The target was a thioesterase domain-containing protein from Bacteroidota, possibly one domain of it: MQAPKELYTNIIEEVIPFNKFLGWKLLDIKDGYAKMLIPYREELLGDPRAKRWHGGVIGAAMDSVGGAAGMTTMTSYEDKMSTIDIRIDYLRGTKPENLIVEGEIMRSGNRIIATKMWAYHEGSDEIVAEARAVYNVRRKEKD

The starting design was a 63-residue minibinder: MRIVRLRTLEDFDRFLREASKDPKQRPFVSPLAIVDGVVDFDDETVVLEISDDAESMKVSIER

Modelled complex:
Amino acid sequence: MQAPKELYTNIIEEVIPFNKFLGWKLLDIKDGYAKMLIPYREELLGDPRAKRWHGGVIGAAMDSVGGAAGMTTMTSYEDKMSTIDIRIDYLRGTKPENLIVEGEIMRSGNRIIATKMWAYHEGSDEIVAEARAVYNVRRKEKD
Amino acid sequence: MRIVRLRTLEDFDRFLREASKDPKQRPFVSPLAIVDGVVDFDDETVVLEISDDAESMKVSIER
Repeated sequence: MQAPKELYTNIIEEVIPFNKFLGWKLLDIKDGYAKMLIPYREELLGDPRAKRWHGGVIGAAMDSVGGAAGMTTMTSYEDKMSTIDIRIDYLRGTKPENLIVEGEIMRSGNRIIATKMWAYHEGSDEIVAEARAVYNVRRKEKD
Repeated sequence: MRIVRLRTLEDFDRFLREASKDPKQRPFVSPLAIVDGVVDFDDETVVLEISDDAESMKVSIER
């Protein structure tokens, strides 16, 4: 398991341009589960007067960690995964502080992976947002 | 350390197919599949740095 975790970290933090630009950190990844640190940046505020994170950024982070969790169960390099649906519940106002997002698989089938995700500020146990997603797994047809 | 340059989608797919058959490299297949979604082989090359014991790997994109 050591080698895959280091490679996941390298790819998620350094190779994916969006993640690198935003400085996202992979804290943990294992079968069906991922956890990321999403650093606070003033540019990520959606309400600068209240200093609340843009909801879309939180949603993108949760989609990313859910997708990473789903990817850990893929066994074929030919399979492709895409988000079918993500439902996000914003439960509490956020603060200008780092966020942690976690994702785990709830169900995994041949064509569908369902995940749950949740977000909270670093150092807090209060959930500020939660989500559920369904991902499609498309298998490349063979000749 | 061994350096592998995957210059085309065909090179990338061949590497992953061969890795999926090798017990030492099979664990790398899932994380490498993520790279397929973010690389543009028209302008970019996937560079793999593989340790001598083949137990670790680092990925970068080269233009």

The site centred on a helical, largely hydrophobic stretch of the target carrying Leu7, Tyr8, Ile11 and Val15, with Ile16, Met71 and a loop bearing Met74 and Tyr77 nearby. The binder laid its second helix across this surface, flanked by its first helix and third strand. All structures and outcomes here were computed by comparing predicted interfaces, and none was measured.

The first candidate, V59A, scored far below the starting design. Val59, on the binder's third strand, had packed against target Ile11 and Val15. Alanine kept the backbone hydrogen bond to target Asn10 but reached neither hydrophobic residue, and the pose shifted, suggesting that this packing helped seat the binder.

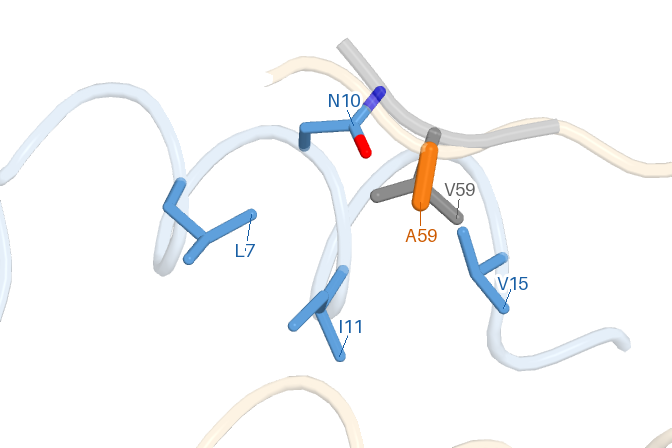
V59A beside Leu7, Asn10, Ile11 and Val15, with the old side chain gray, the new one orange and target residues blue. The close-ups each come from a single predicted structure, whose polar contacts are dashed; a bond that most other predictions lack is treated as absent in the text.

P27Q came out ahead in the prediction and became the best design so far. In the binder's second helix, Pro27 had only grazed target Pro4, and glutamine did little more, also brushing Gln2. Elsewhere, binder Asp36 gained a salt bridge to target Lys140, so the benefit may have been indirect.

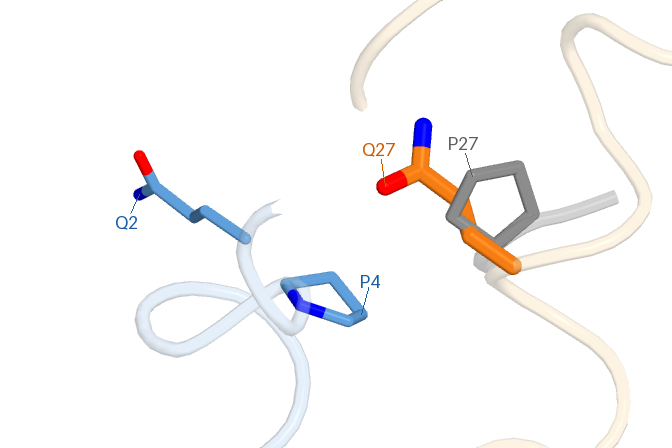
P27Q near target Gln2 and Pro4.

V59R was predicted to be very harmful. The model could no longer place the binder reliably. A long, charged arginine was presumably a poor match for the greasy surface of target Ile11 and Val15.

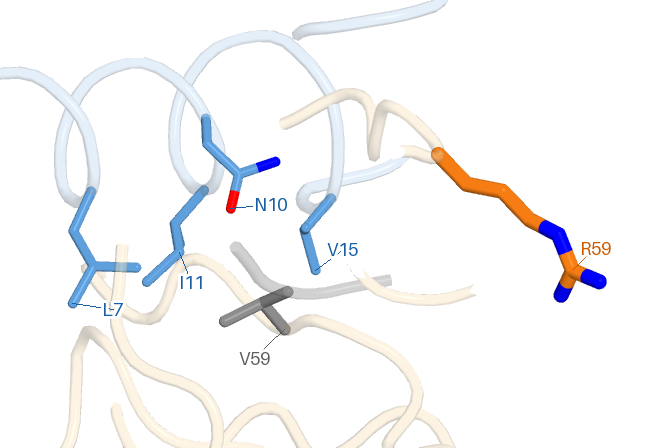
V59R laid onto the earlier pose, with target Asn10, Ile11 and Val15.

With S30D, predicted affinity decreased sharply. Binder Ser30, in the second helix, had hydrogen-bonded to the backbone of target Met71 and Met74. Aspartate merely rested against Met74, and the binder's Asp36 bridge to Lys140 disappeared. Pressing a negative charge against this methionine-rich surface was probably costly.

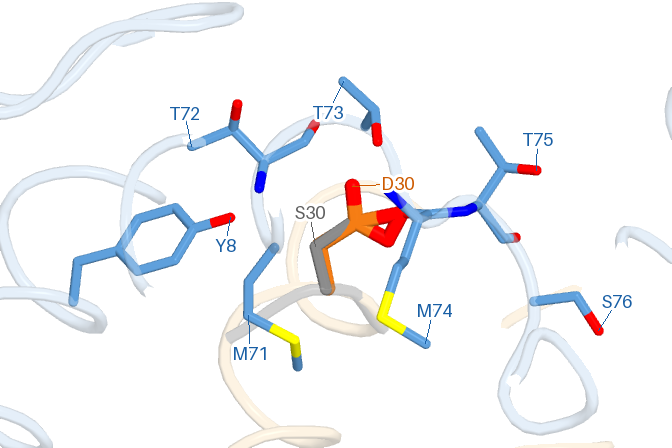
S30D beside target Tyr8 and the stretch from Met71 to Ser76.

V29Q, one position along, fell far behind in the prediction. Valine had packed against target Tyr77; glutamine kept that contact, reached Ser76 and hydrogen-bonded to the Tyr77 backbone. Other contacts rearranged, however: binder Asp13 and Asp36 both lost target Lys140, and binder Ile34 left target Tyr8. The new interactions apparently did not repay those losses.

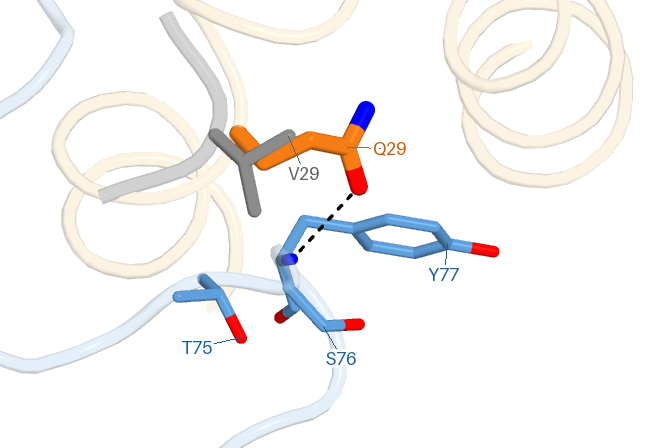
V29Q with target Thr75, Ser76 and Tyr77.

D13E+R17V, both in the first helix, scored below the best design so far. Glutamate preserved the salt bridge that Asp13 had made to target Lys140, but the short valine lost Arg17's packing against target Tyr77. Binder Asp36 also let go of Lys140. Either mutation could have contributed.

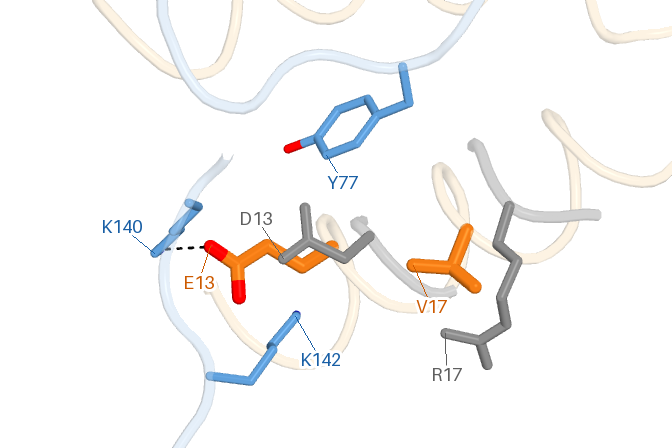
D13E+R17V with target Tyr77, Lys140 and Lys142.

Predicted affinity dropped steeply for S20R+Q27E. Binder Ser20 had hardly met target Tyr77, whereas arginine reached Ser76 and the Thr75 backbone. Glu27 packed against target Met1 and Pro4. Meanwhile, binder Arg17 lost target Tyr77, and binder Ser30 its bond to Met71. The added contacts may have displaced more useful ones.

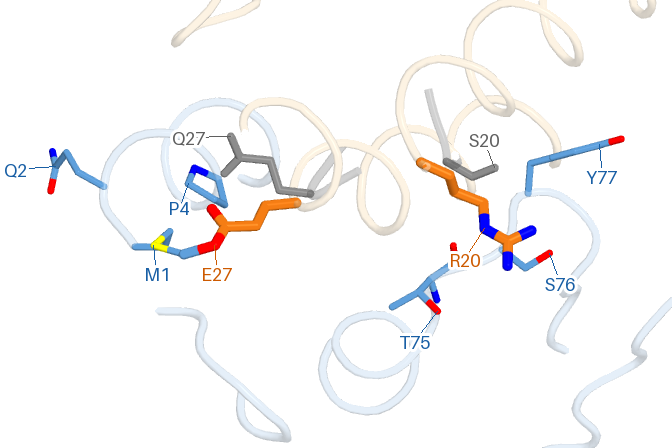
S20R+Q27E with target Met1, Pro4, Thr75, Ser76 and Tyr77.

F28Y was predicted to be harmful. Phe28, in the binder's second helix, had lain against target Leu7. Tyrosine kept that contact and added Pro4, while binder Ser30 lost its bond to Met71. The extra hydroxyl found no hydrogen-bond partner on the target and may have been unwelcome on this nonpolar patch.

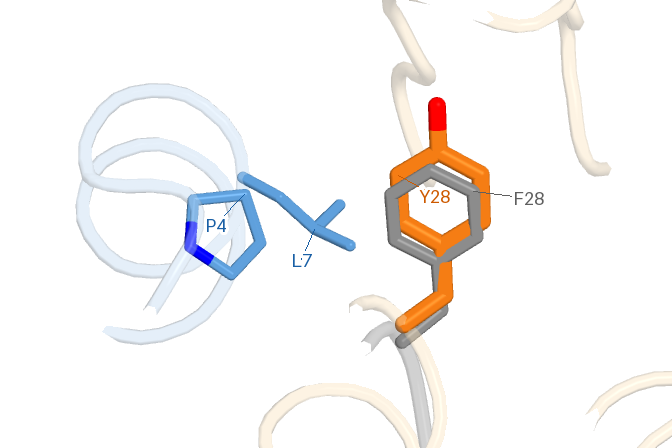
F28Y against target Pro4 and Leu7.

V38L came out behind in the prediction. Valine, in the second helix, had touched target Ile16, and the longer leucine also reached Val15. Binder Val59 in turn lost Val15 and picked up target Leu7, as though the extra bulk had pushed it aside.

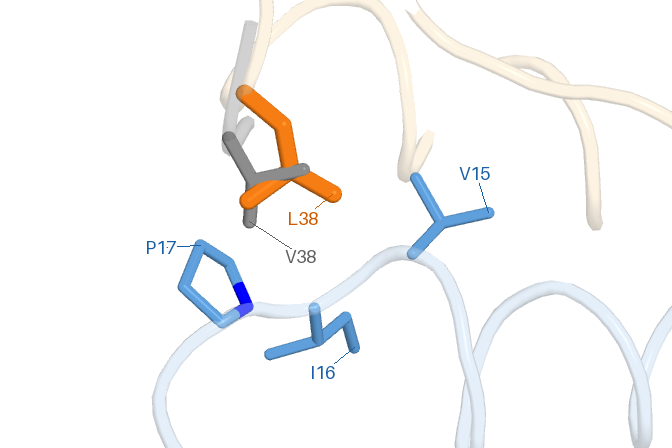
V38L with target Val15, Ile16 and Pro17.

On the third strand, M57A+K58Y lowered predicted affinity. Alanine still touched target Leu7, though with much less side chain than methionine. Lys58 had only skimmed target Asn10 and Glu14, whereas tyrosine packed on the former and hydrogen-bonded to the latter. Thinner coverage of Leu7 could have outweighed that gain, but the mutations were not tested separately.

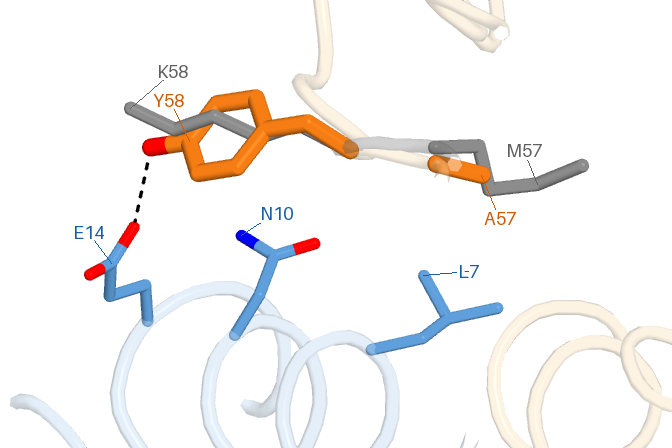
M57A+K58Y with target Leu7, Asn10 and Glu14.

V59T scored far below the best design so far and gave no dependable binding pose. Threonine has nearly valine's shape, with a hydroxyl replacing one methyl, so target Ile11 and Val15 seemed to need a nonpolar partner as well as one of suitable size.

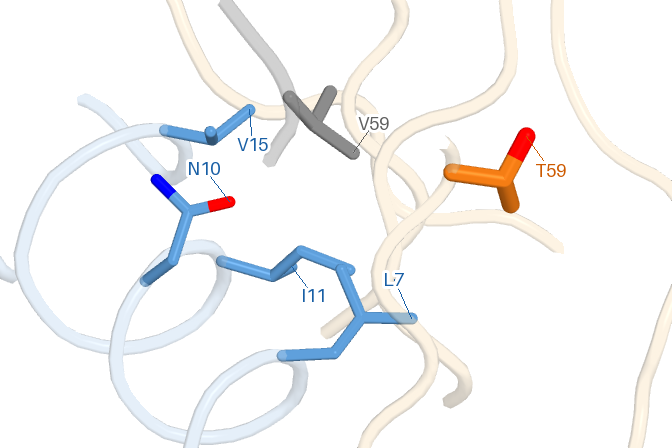
V59T laid onto the earlier pose, with target Asn10, Ile11 and Val15.

V59N was also predicted to be very harmful, leaving the binder's placement uncertain. Its polar amide, like the other replacements here, probably could not reproduce valine's hydrophobic fit against target Ile11 and Val15.

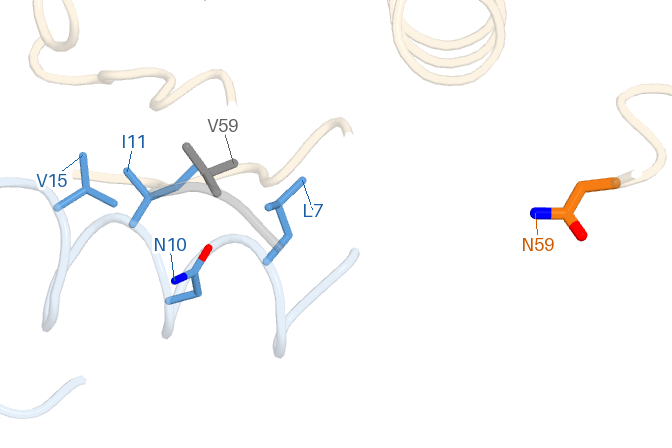
V59N laid onto the earlier pose, with target Asn10, Ile11 and Val15.

Q27Y+I34L came out behind in the prediction. Tyrosine exchanged glutamine's glancing contacts for packing against target Met1. Mid-way along the second helix, Ile34 had sat among target Tyr8, Ile11, Ile16 and Met71, and leucine traded Ile16 for Ile12. The binder's Asp36 bridge to Lys140 was lost too, and the pair alone could not show which mutation mattered.

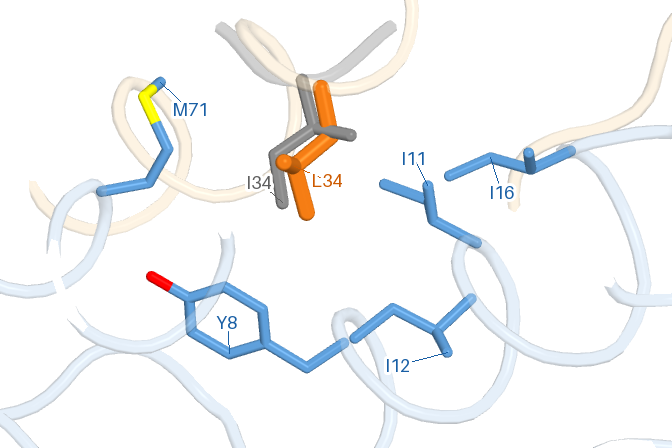
I34L among target Tyr8, Ile11, Ile12, Ile16 and Met71.

For S20A+P31A, predicted affinity decreased greatly. Ala20 packed against target Tyr77 more than serine had, while Ala31 kept proline's contacts with target Leu7 and Tyr8 but lost Pro4. Binder Ser30 gave up both bonds to the target backbone, and binder Asp36 switched from Lys140 to Lys80. Proline's rigid ring may have been positioning this end of the helix, though its role was not isolated.

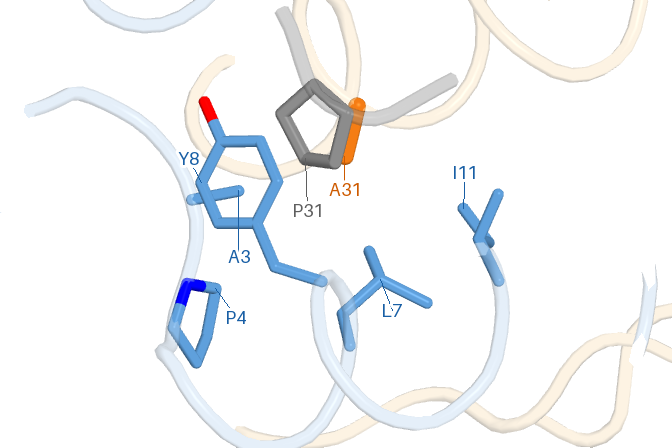
P31A with target Pro4, Leu7, Tyr8 and Ile11.

D13E+L32I scored below the best design so far. Glu13 maintained the bridge to target Lys140, and Ile32, like leucine before it, lay at the fringe of the interface near target Ile11. Binder Asp36 moved to target Lys80, and binder Val38 gained Pro17. These small changes offered no clear explanation.

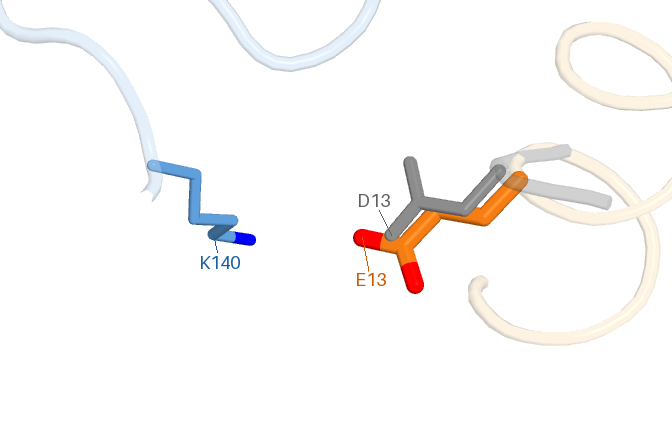
D13E beside target Lys140.

I34L alone was predicted to be harmful. Leucine again swapped target Ile16 for Ile12, while binder Asp36 moved from Lys140 to Lys80 and binder Val38 gained Pro17. Since leucine and isoleucine are similarly greasy and equal in size, the position of the branch probably mattered in this hollow.

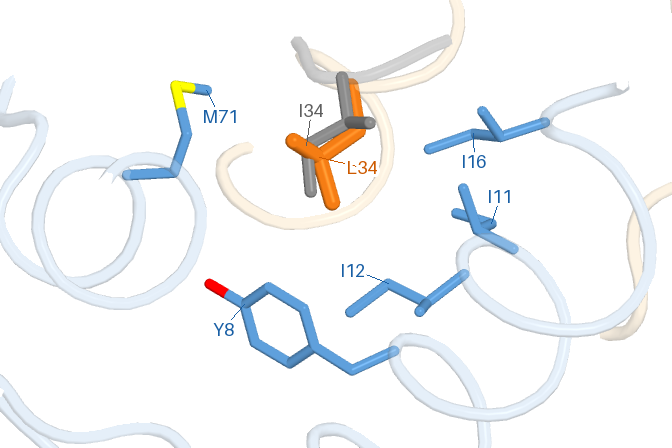
I34L among target Tyr8, Ile11, Ile12, Ile16 and Met71.

With A33M, predicted affinity increased, and the mutation was carried forward alongside P27Q. Ala33, in the second helix, had scarcely reached target Met71. Methionine packed against Met71, Met74, Ser76 and Tyr77, its flexible, nonpolar chain apparently filling space that alanine left empty. That seemed to outweigh the loss of binder Ser30's bond to Met71.

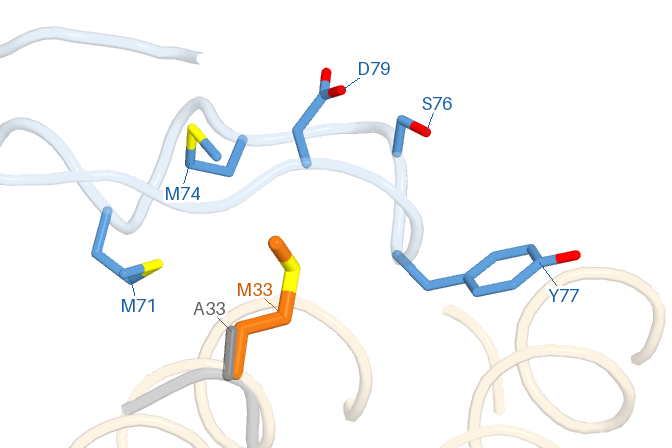
A33M with target Met71, Met74, Ser76, Tyr77 and Asp79.

S30P+I34M scored above that design and replaced it as the best design so far. Proline gave up serine's hydrogen bond to target Met74 and packed against Met71. Met34 kept target Tyr8 and Met71, exchanging Ile11 and Ile16 for Ile12. Binder Gln27 gained target Met1, and binder Val38 gained Pro17. Nonpolar packing could evidently stand in for the hydrogen bond, and an unbranched methionine may have fitted where leucine had not, but neither mutation could be credited alone.

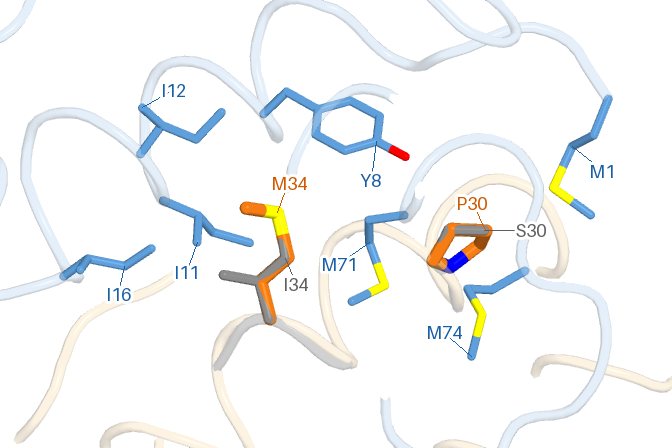
S30P+I34M with target Tyr8, Ile11, Ile12, Ile16, Met71 and Met74.

M33S+D36Q came out far behind in the prediction, with no trustworthy pose. Serine removed the bulk that had covered target Met74, Ser76 and Tyr77, and glutamine removed the charge that had paired with target Lys140. Both losses plausibly contributed.

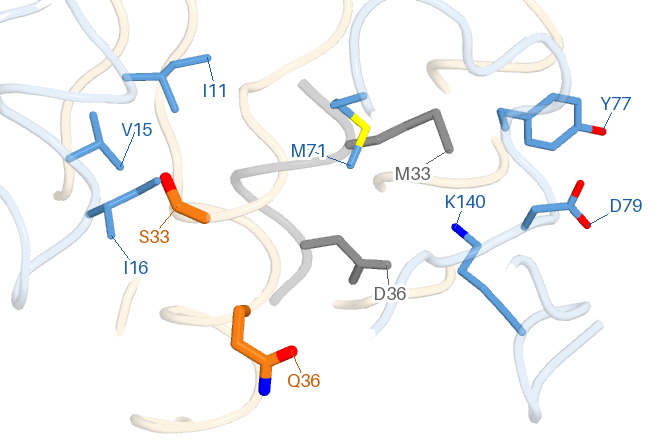
M33S+D36Q laid onto the earlier pose, with target Met71, Tyr77, Asp79 and Lys140.

The best design overall carried P27Q+S30P+A33M+I34M and scored far above the start, with a confidently predicted interface: MRIVRLRTLEDFDRFLREASKDPKQRQFVPPLMMVDGVVDFDDETVVLEISDDAESMKVSIER

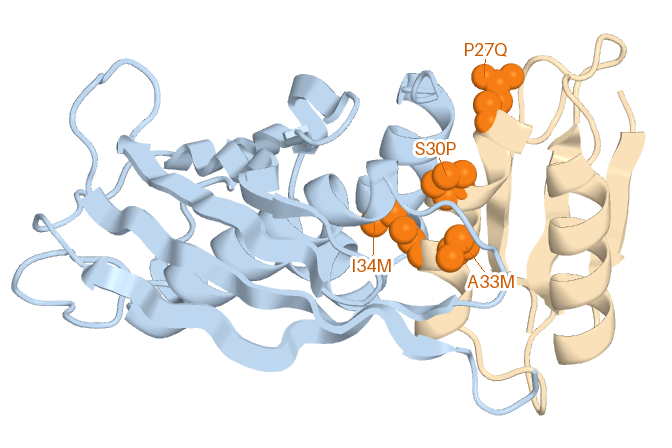
The final complex, with the target pale blue, the binder pale orange and side chains that differ from the start as orange spheres.

For this target, the predictions favored a closely fitted hydrophobic face. Binder position 59 needed a compact, fully nonpolar side chain against target Ile11 and Val15, and valine beat every smaller, polar or charged alternative tried. Position 33 favored a long, flexible methionine across the target's Met74 to Tyr77 loop. Binder Pro30 and Met34 together suited the surface around target Tyr8 and Met71.

Around that core, the preferred design covered target Leu7 with binder Phe28, Pro31 and Met57, and target Tyr77 with binder Leu16, Arg17 and Val29. At the edge, it had glutamine at binder position 27 and paired Asp13 and Asp36 with target Lys140. The predictions disfavored aspartate at binder position 30, glutamine at 29, tyrosine at 28 and leucine at 34 or 38. Added contacts often came with losses elsewhere, so a new hydrogen bond or a larger side chain was not in itself a sign of better predicted binding.